Designing a minibinder against bacterial calpastatin

An isoleucine stands on one of the target's helices, with hydrophobic side chains from the binder gathered around it. The target is a bacterial protein annotated as calpastatin, and the binder is a 69-residue miniprotein that approaches it with two helices and a connecting loop. Nothing here has been assayed: the structures and all effects on binding are a model's predictions.

The target sequence: MRPGGARLRAGYDGIIMTASFDLDRFVAAQAQIYNTALGEIRRGAKRSHWMWFIFPQIAGLGSSEMARRYAIASLDEARAYLAHPVLGARLRDCVAALQDLTGTSAEAVFGGIDALKLRSFLTLFVEAGGGGLFTAALDRWFGGEADAATLARLGPR

The starting binder: MLTEAQRFAIGMEAFKRLWAAYYRRKRANGGRDPGFTWADIGRIANREERRLKREAEARNRRRRRRRRR

A model of the two together, with the target as the first chain:
């Protein structure tokens, strides 16, 4: 059994149903930096480099080794991320912390490069069915404007 | 060939150079957000990563030649 991975099931019908995603890479990456990242969000000033691990984006947007390693490959992986008992809870806590901020902008909190990444992240997770918290964050921080580059990578819906 | 550690270090350096380019443009824009797009990010990061990879590969080739001699 792999509690940190994608949904793993012994098949009741003799079929092993696997949606095997290496979500443990996110659990491992976050082990040392999650509390720092959440604290920086709550203070409204990102000061260290954690965007790839906390607010991941769809594959194909970033080209660095870090961007490629921590890219989400598909909507199915984003859905598995949301369902993950540790990662899903952390993601919601981080987005809720964004919603608690007042009197600021994404550029002010994250800088322009990471504000763009935040918009891409929110777009992906709205599409993955993250729900009202993610839609509200996209509305508040970006006027509800989805990231066209993310939508293009996801293809027709 | 590049090791995994070399690829990681190159990625981090290219990322730092991307942010340096962003802040140079922000200063040139009166301190206002210069509005980097995904195209800007890709262009700058890819250029820096390619250059750094070539330099690292050249160093690896020189090391292998010296050890063979």
């Amino acid at each position: 059994m792999r509690p940190g991975g994608a949904r793993l099931r012994a098949g009741y019908d003799g079929i092993i149903m696997t949606a095997s995603f290496d979500l443990d890479r996110f659990v491992a990456a976050q082990a040392q930096i999650y509390n720092t990242a959440l604290g920086e969000i709550r203070r409204g000033a990102k000061r260290s480099h954690w965007m790839w691990f906390i607010f991941p984006q769809i594959a194909g947007l970033g080209s660095s080794e870090m961007a490629r390693r921590y890219a989400i490959a598909s909507l199915d992986e984003a859905r598995a991320y949301l369902a993950h008992p540790v990662l899903g809870a952390r993601l919601r806590d981080c987005v809720a912390a964004l919603q608690d901020l007042t009197g600021t902008s994404a550029e002010a909190v994250f800088g322009g490069i990471d504000a763009l990444k935040l918009r891409s992240f929110l777009t992906l997770f709205v599409e993955a069915g993250g729900g009202g918290l993610f839609t509200a964050a996209l509305d508040r921080w970006f006027g509800g404007e989805a990231d066209a580059a993310t939508l293009a990578r996801l293809g027709p819906r | 060939m590049l090791t995994e550690a070399q690829r990681f270090a190159i990625g981090m350096e290219a990322f730092k150079r991307l942010w340096a380019a962003y802040y140079r443009r922000k200063r040139a824009n009166g301190g206002r957000d210069p509005g980097f797009t995904w195209a800007d990010i890709g262009r700058i990061a890819n250029r820096e990563e390619r250059r750094l990879k070539r330099e690292a590969e050249a160093r690896n080739r020189r090391r292998r030649r010296r050890r063979r001699r």

That isoleucine is the target's I113. Elsewhere, the target offers aromatic surface at H49 and W52, and a loop running from L61 to S64. We compare each design with the reference, meaning the best binder so far.

Design 1. We begin with A45E and E57R, both in the binder's second helix. A45 only grazes the target's S63, and E57 has no steady partner. The pair is predicted to help binding greatly, and becomes the reference. E45 now rests against the target's S64, while R57 remains unengaged. The binder's M12 trades the target's M66 for H49, and its W38 gains G62 but loses D147 and A149. Glutamate's longer reach may help, though arginine's charge could also contribute.

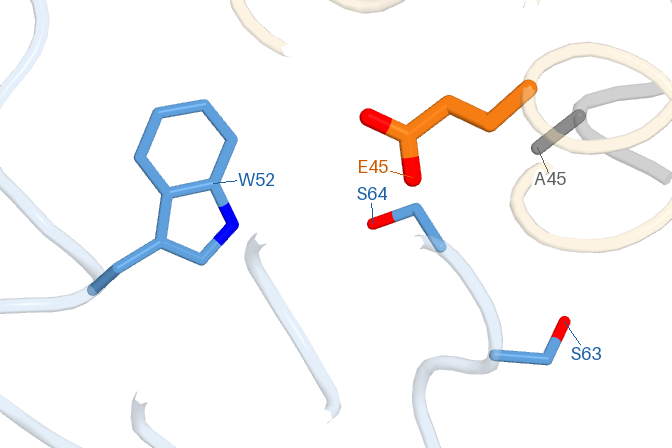
A45E beside target W52, S63 and S64, with the old side chain gray, the new one orange and target residues blue. Here and below, any dashes link polar atoms that lie close in one sampled model; the text counts only contacts that most of the models share.

Design 2. L18F in the first helix comes with I41F in the second. Both original side chains lean on the target's I113. The computed verdict is much worse binding. The model cannot place this binder reliably, so we have no new contacts to read. Two rigid rings may crowd a space that suits smaller, branched side chains.

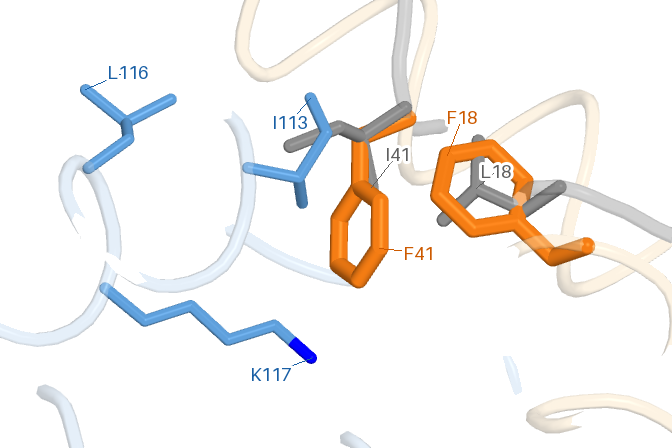
I41F and L18F with target I113, L116 and K117.

Design 3. Next are N46Y and E49K, in the second helix. N46 hydrogen-bonds to the target's S63; E49 lies against S64 and E65, bonding to the backbone of E65 despite their like charges. With these mutations, the predicted hold is about unchanged, and the reference stays. Y46 has no stable contact, but K49 bonds to the backbone of S63, while sitting near the target's positive R68. The binder's E45 also bonds to S63, so replacement bonds may offset the losses.

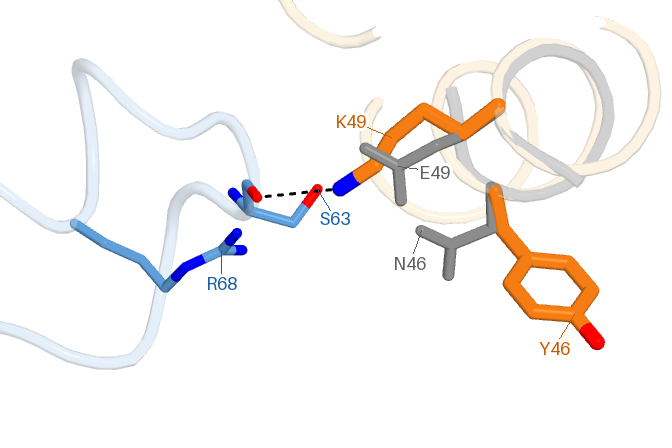
E49K and N46Y near target S63 and R68, with the old binder laid onto the new pose.

Design 4. Here we pair Y22L with E49Y. Y22, in the first helix, covers the target's G112 and I113 and hydrogen-bonds to E107 and the G112 backbone; E49 lies along S64 and E65. This combination is predicted to hurt binding badly, and no dependable pose emerges. Leucine has neither tyrosine's ring nor its hydroxyl, a plausible cost, although the new bulk at 49 may matter too.

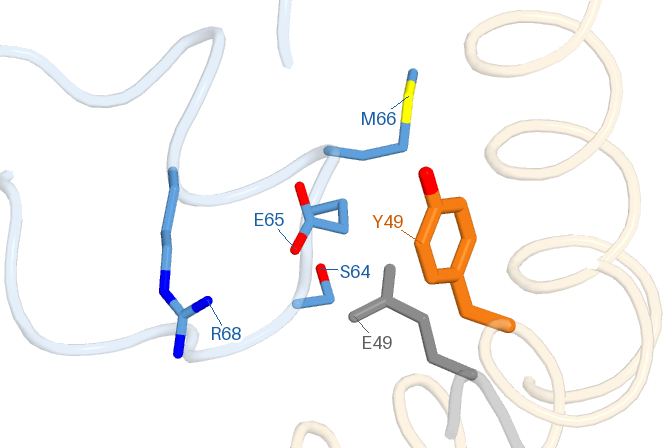
E49Y with target S64, E65, M66 and R68.

Design 5. L18F and Y22F alter neighboring turns of the first helix, where both residues touch the target's I113. The modelled verdict is a large decline, with the binder's placement uncertain. Phenylalanine keeps the ring at 22 but cannot make the hydroxyl's hydrogen bonds. Since L18F is present again, we cannot pin the loss on that hydroxyl.

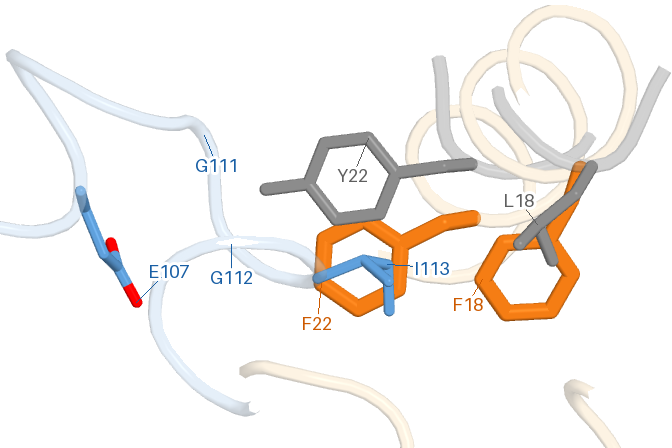
Y22F and L18F with target E107, G111, G112 and I113.

Design 6. D33M changes a loop aspartate lying against the target's similarly charged E107, and E49A shortens the glutamate beside S64 and E65. With both, the predicted hold loosens. M33 still touches E107, A49 has no lasting contact, and the binder's Y22 loses its hydrogen bond to E107. That lost bond may outweigh any relief from removing like charges.

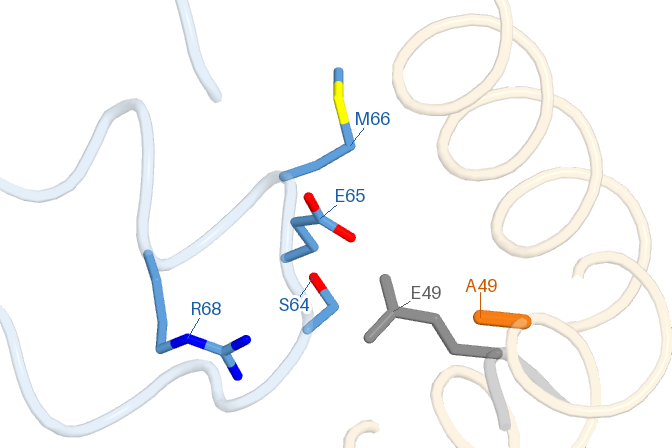
E49A with target S64, E65, M66 and R68.

Design 7. Now we try G11Y and W38L. G11, in the first helix, just brushes the target's M66. W38, in the second, nestles among Q57, L61, G62, L116 and K117 and hydrogen-bonds to S120. These mutations are expected to hurt binding severely, and the model finds no convincing arrangement. Leucine probably cannot fill the space a tryptophan occupies, and tyrosine may not fit where glycine sits.

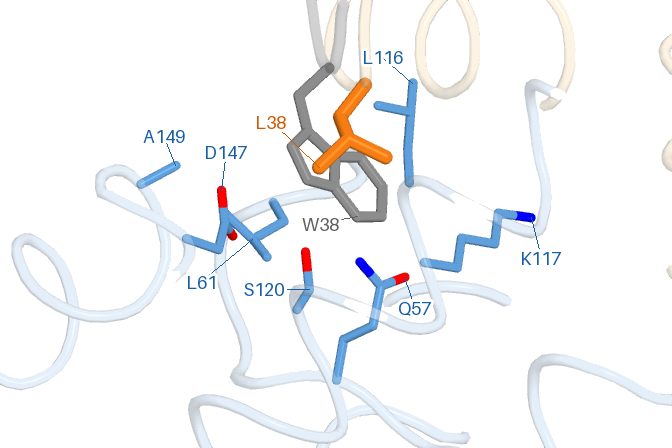
W38L among target Q57, L61, L116, K117 and S120.

Design 8. G11I enlarges that same glycine near the target's M66, while F36D replaces a loop phenylalanine resting on I113. The predicted verdict is far poorer binding, without a trustworthy pose. A carboxylate is an unlikely partner for isoleucine's hydrocarbon surface, and crowding at 11 is again possible.

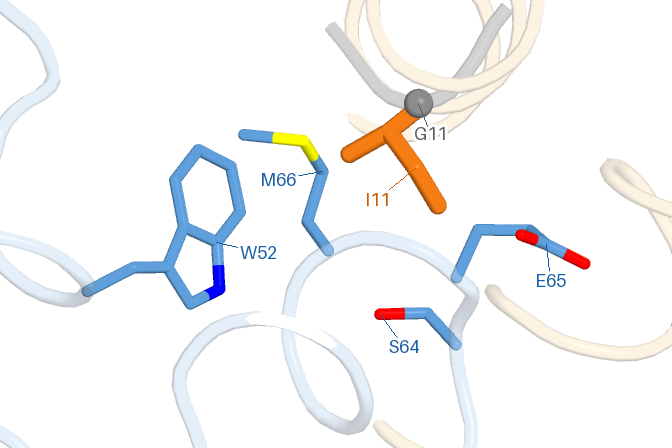
G11I near target W52, S64, E65 and M66, with the variant laid onto the earlier design's pose.

Design 9. L18F, at the contact with the target's I113, is joined by E49D, beside S64 and E65. With this pair, the computed hold loosens sharply, and the pose is unresolved. Aspartate keeps the charge but shortens the reach. Position 49 has already accepted lysine in one pairing, so suspicion falls more on the recurring L18F.

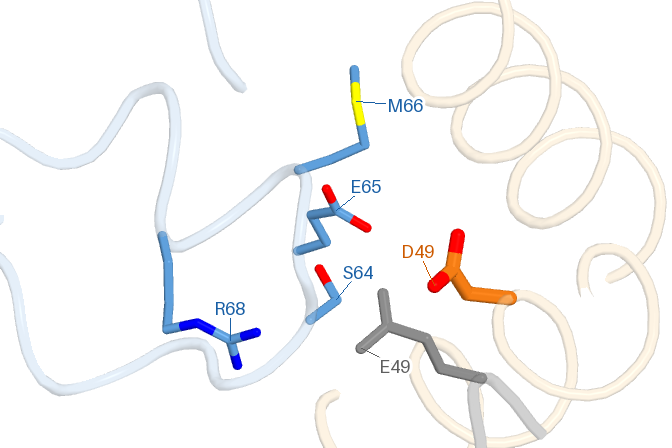
E49D with target S64, E65, M66 and R68.

Design 10. We combine K16G with E49N. K16, in the first helix, only skims the target's H49, while E49 has its backbone bond to E65. Together they are predicted neither to help nor to hurt appreciably, so we keep the reference. Neither G16 nor N49 holds a steady contact. This suggests that E49's contacts are dispensable, and that the earlier losses involving 49 may owe more to the accompanying mutations.

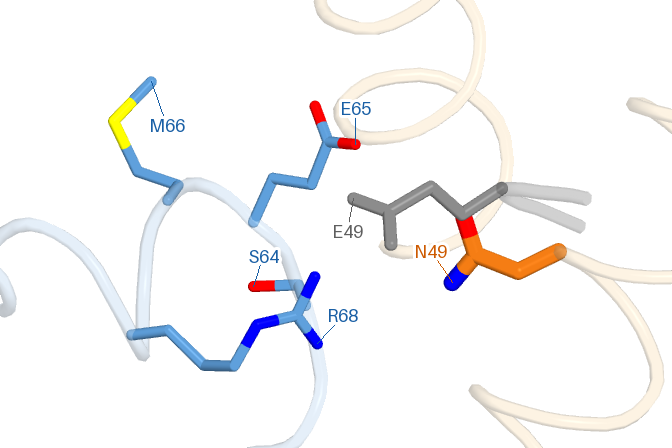
E49N with target S64, E65, M66 and R68.

Design 11. This time L18F comes with E45V. L18 sits against the target's I113, and E45 against S64. The verdict from the model is much weaker binding, with no reliable placement. Valine is shorter than glutamate and less comfortable in a helix, but L18F once more prevents a clean attribution.

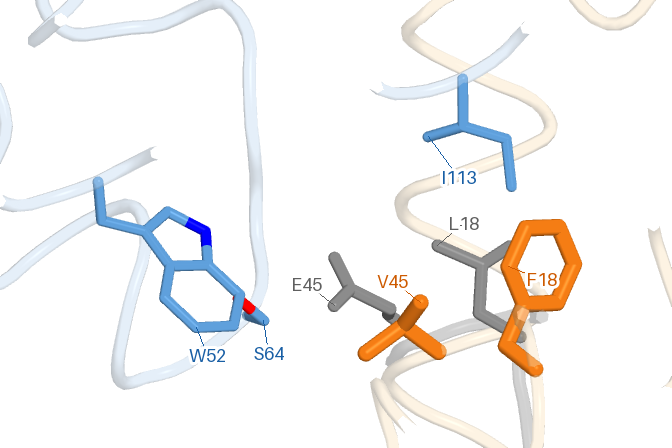
L18F and E45V with target W52, S64 and I113.

Design 12. L18Y and W38E alter the contact with the target's I113 and the pocket around L61, L116 and K117. With them, the predicted hold becomes far looser, and we cannot trust the pose. Glutamate might pair with K117, but it would leave the leucines poorly covered. Tyrosine also puts another ring at 18.

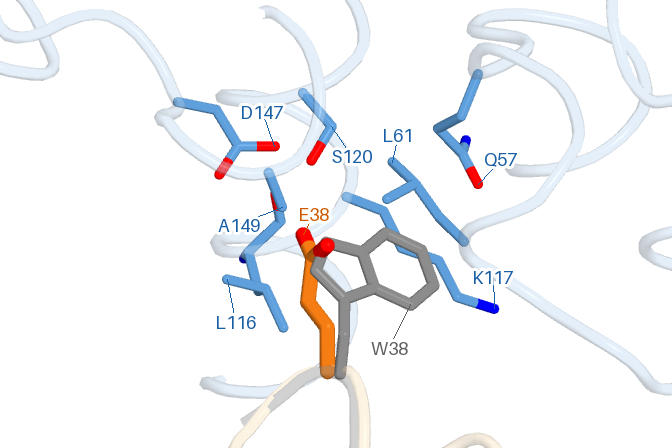
W38E among target Q57, L61, L116, K117 and S120, with the variant laid onto the earlier design's pose.

Design 13. F15W and L18R both lie in the first helix, where F15 meets the target's H49 and W52, and L18 meets I113. They are predicted to harm binding greatly, leaving no credible complex. Tryptophan may be too large for its spot, and arginine brings charge to a hydrophobic contact. Every replacement at 18 so far is bigger than leucine, which hints at limited room.

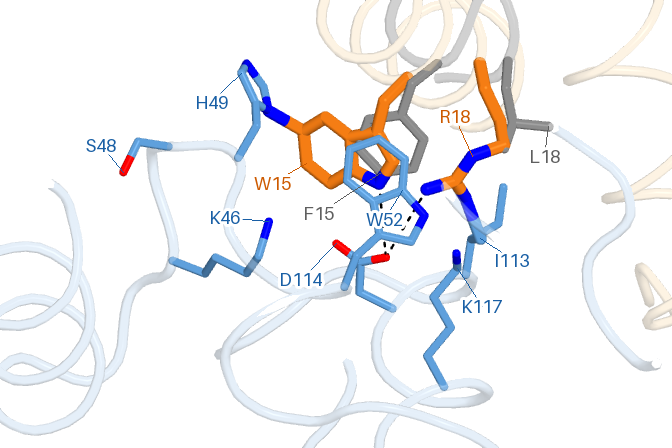
F15W and L18R with target H49, W52, I113 and D114.

Design 14. E45Y and N46L change adjacent second-helix residues, one touching the target's S64 and the other bonded to S63. The computed verdict is a steep drop, and the binder finds no well-defined position. The serine loop probably prefers polar partners. Yet design 3 tolerates losing N46, which points toward position 45 or the combination.

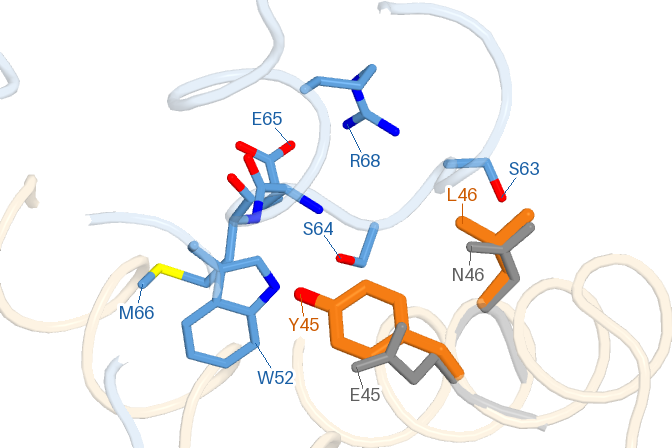
E45Y and N46L near target S63, S64 and E65, with the variant laid onto the earlier design's pose.

Design 15. We turn to F8L and G42N. F8, in the first helix, lies on the target's F53 and M66; G42, in the second, scarcely reaches S63. With these mutations, the predicted hold tightens, and this becomes the reference. L8 only brushes M66, but N42 settles against G62 and S63, hydrogen-bonding to the S63 side chain and the backbones of L61 and S63. An amide suits a loop with available backbone groups, so N42 is the likelier contributor, though it is not tested alone.

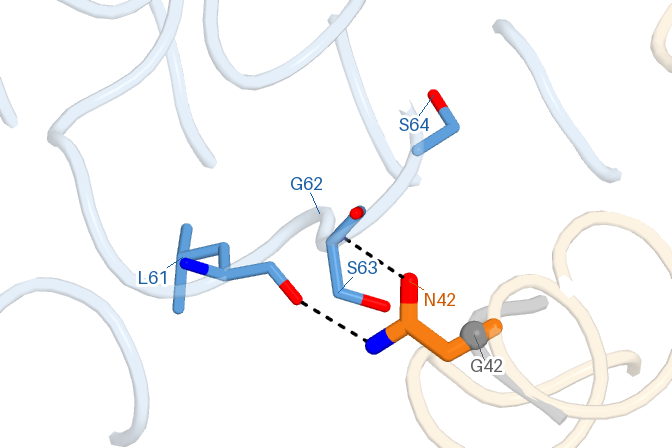
G42N with target L61, G62, S63 and S64.

Design 16. E4D and F15Q are both in the first helix. E4 has no steady contact in the reference, and F15 rests on the target's H49 and W52. The pair is predicted to help binding, and is carried forward. D4 stays unengaged, while Q15 keeps both of phenylalanine's partners. The binder's M12 gains the target's F53 and its N46 bonds to the S64 backbone, although W38 loses its bond to S120. A slimmer residue at 15 may let the helices settle, but the contacts do not establish the cause.

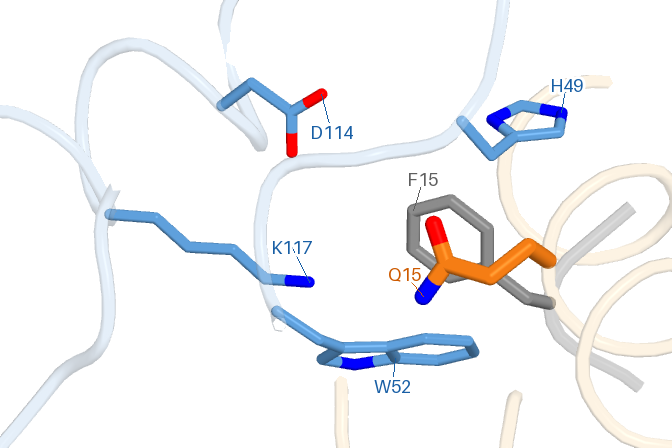
F15Q with target H49, W52, D114 and K117.

Design 16 is the best overall, carrying E4D, F8L, F15Q, G42N, A45E and E57R. It is predicted to bind far better than the starting binder, with a confidently modelled interface.

The final sequence: MLTDAQRLAIGMEAQKRLWAAYYRRKRANGGRDPGFTWADINRIENREERRLKREARARNRRRRRRRRR

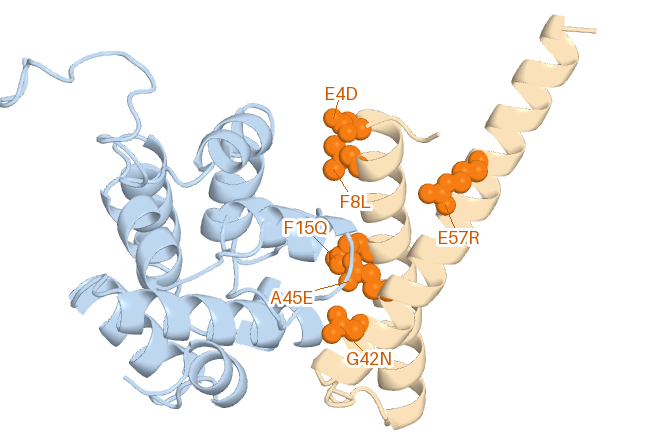
The final complex, with the target pale blue, the binder pale orange and side chains that differ from the start as orange spheres.

So what does this target want? The predictions favor a close hydrophobic fit around its I113, supplied by the binder's L18, W19, Y22, F36 and I41. They favor a tyrosine at 22 and a lysine at 26 to engage the target's E107, and a large aromatic, W38, among L61, L116 and K117. Against the target's H49 and W52, glutamine serves at 15, with M12 covering W52 and F53. Along the target's L61 to S64 loop, the favored partners are polar: N42, E45 and N46. Position 49 appears more forgiving.

The predictions discourage bigger residues at 11 and 18, acidic replacements at 36 or 38, shrinking W38, and removing the hydroxyl at 22. Because these mutations all come in pairs, each of those warnings remains an inference.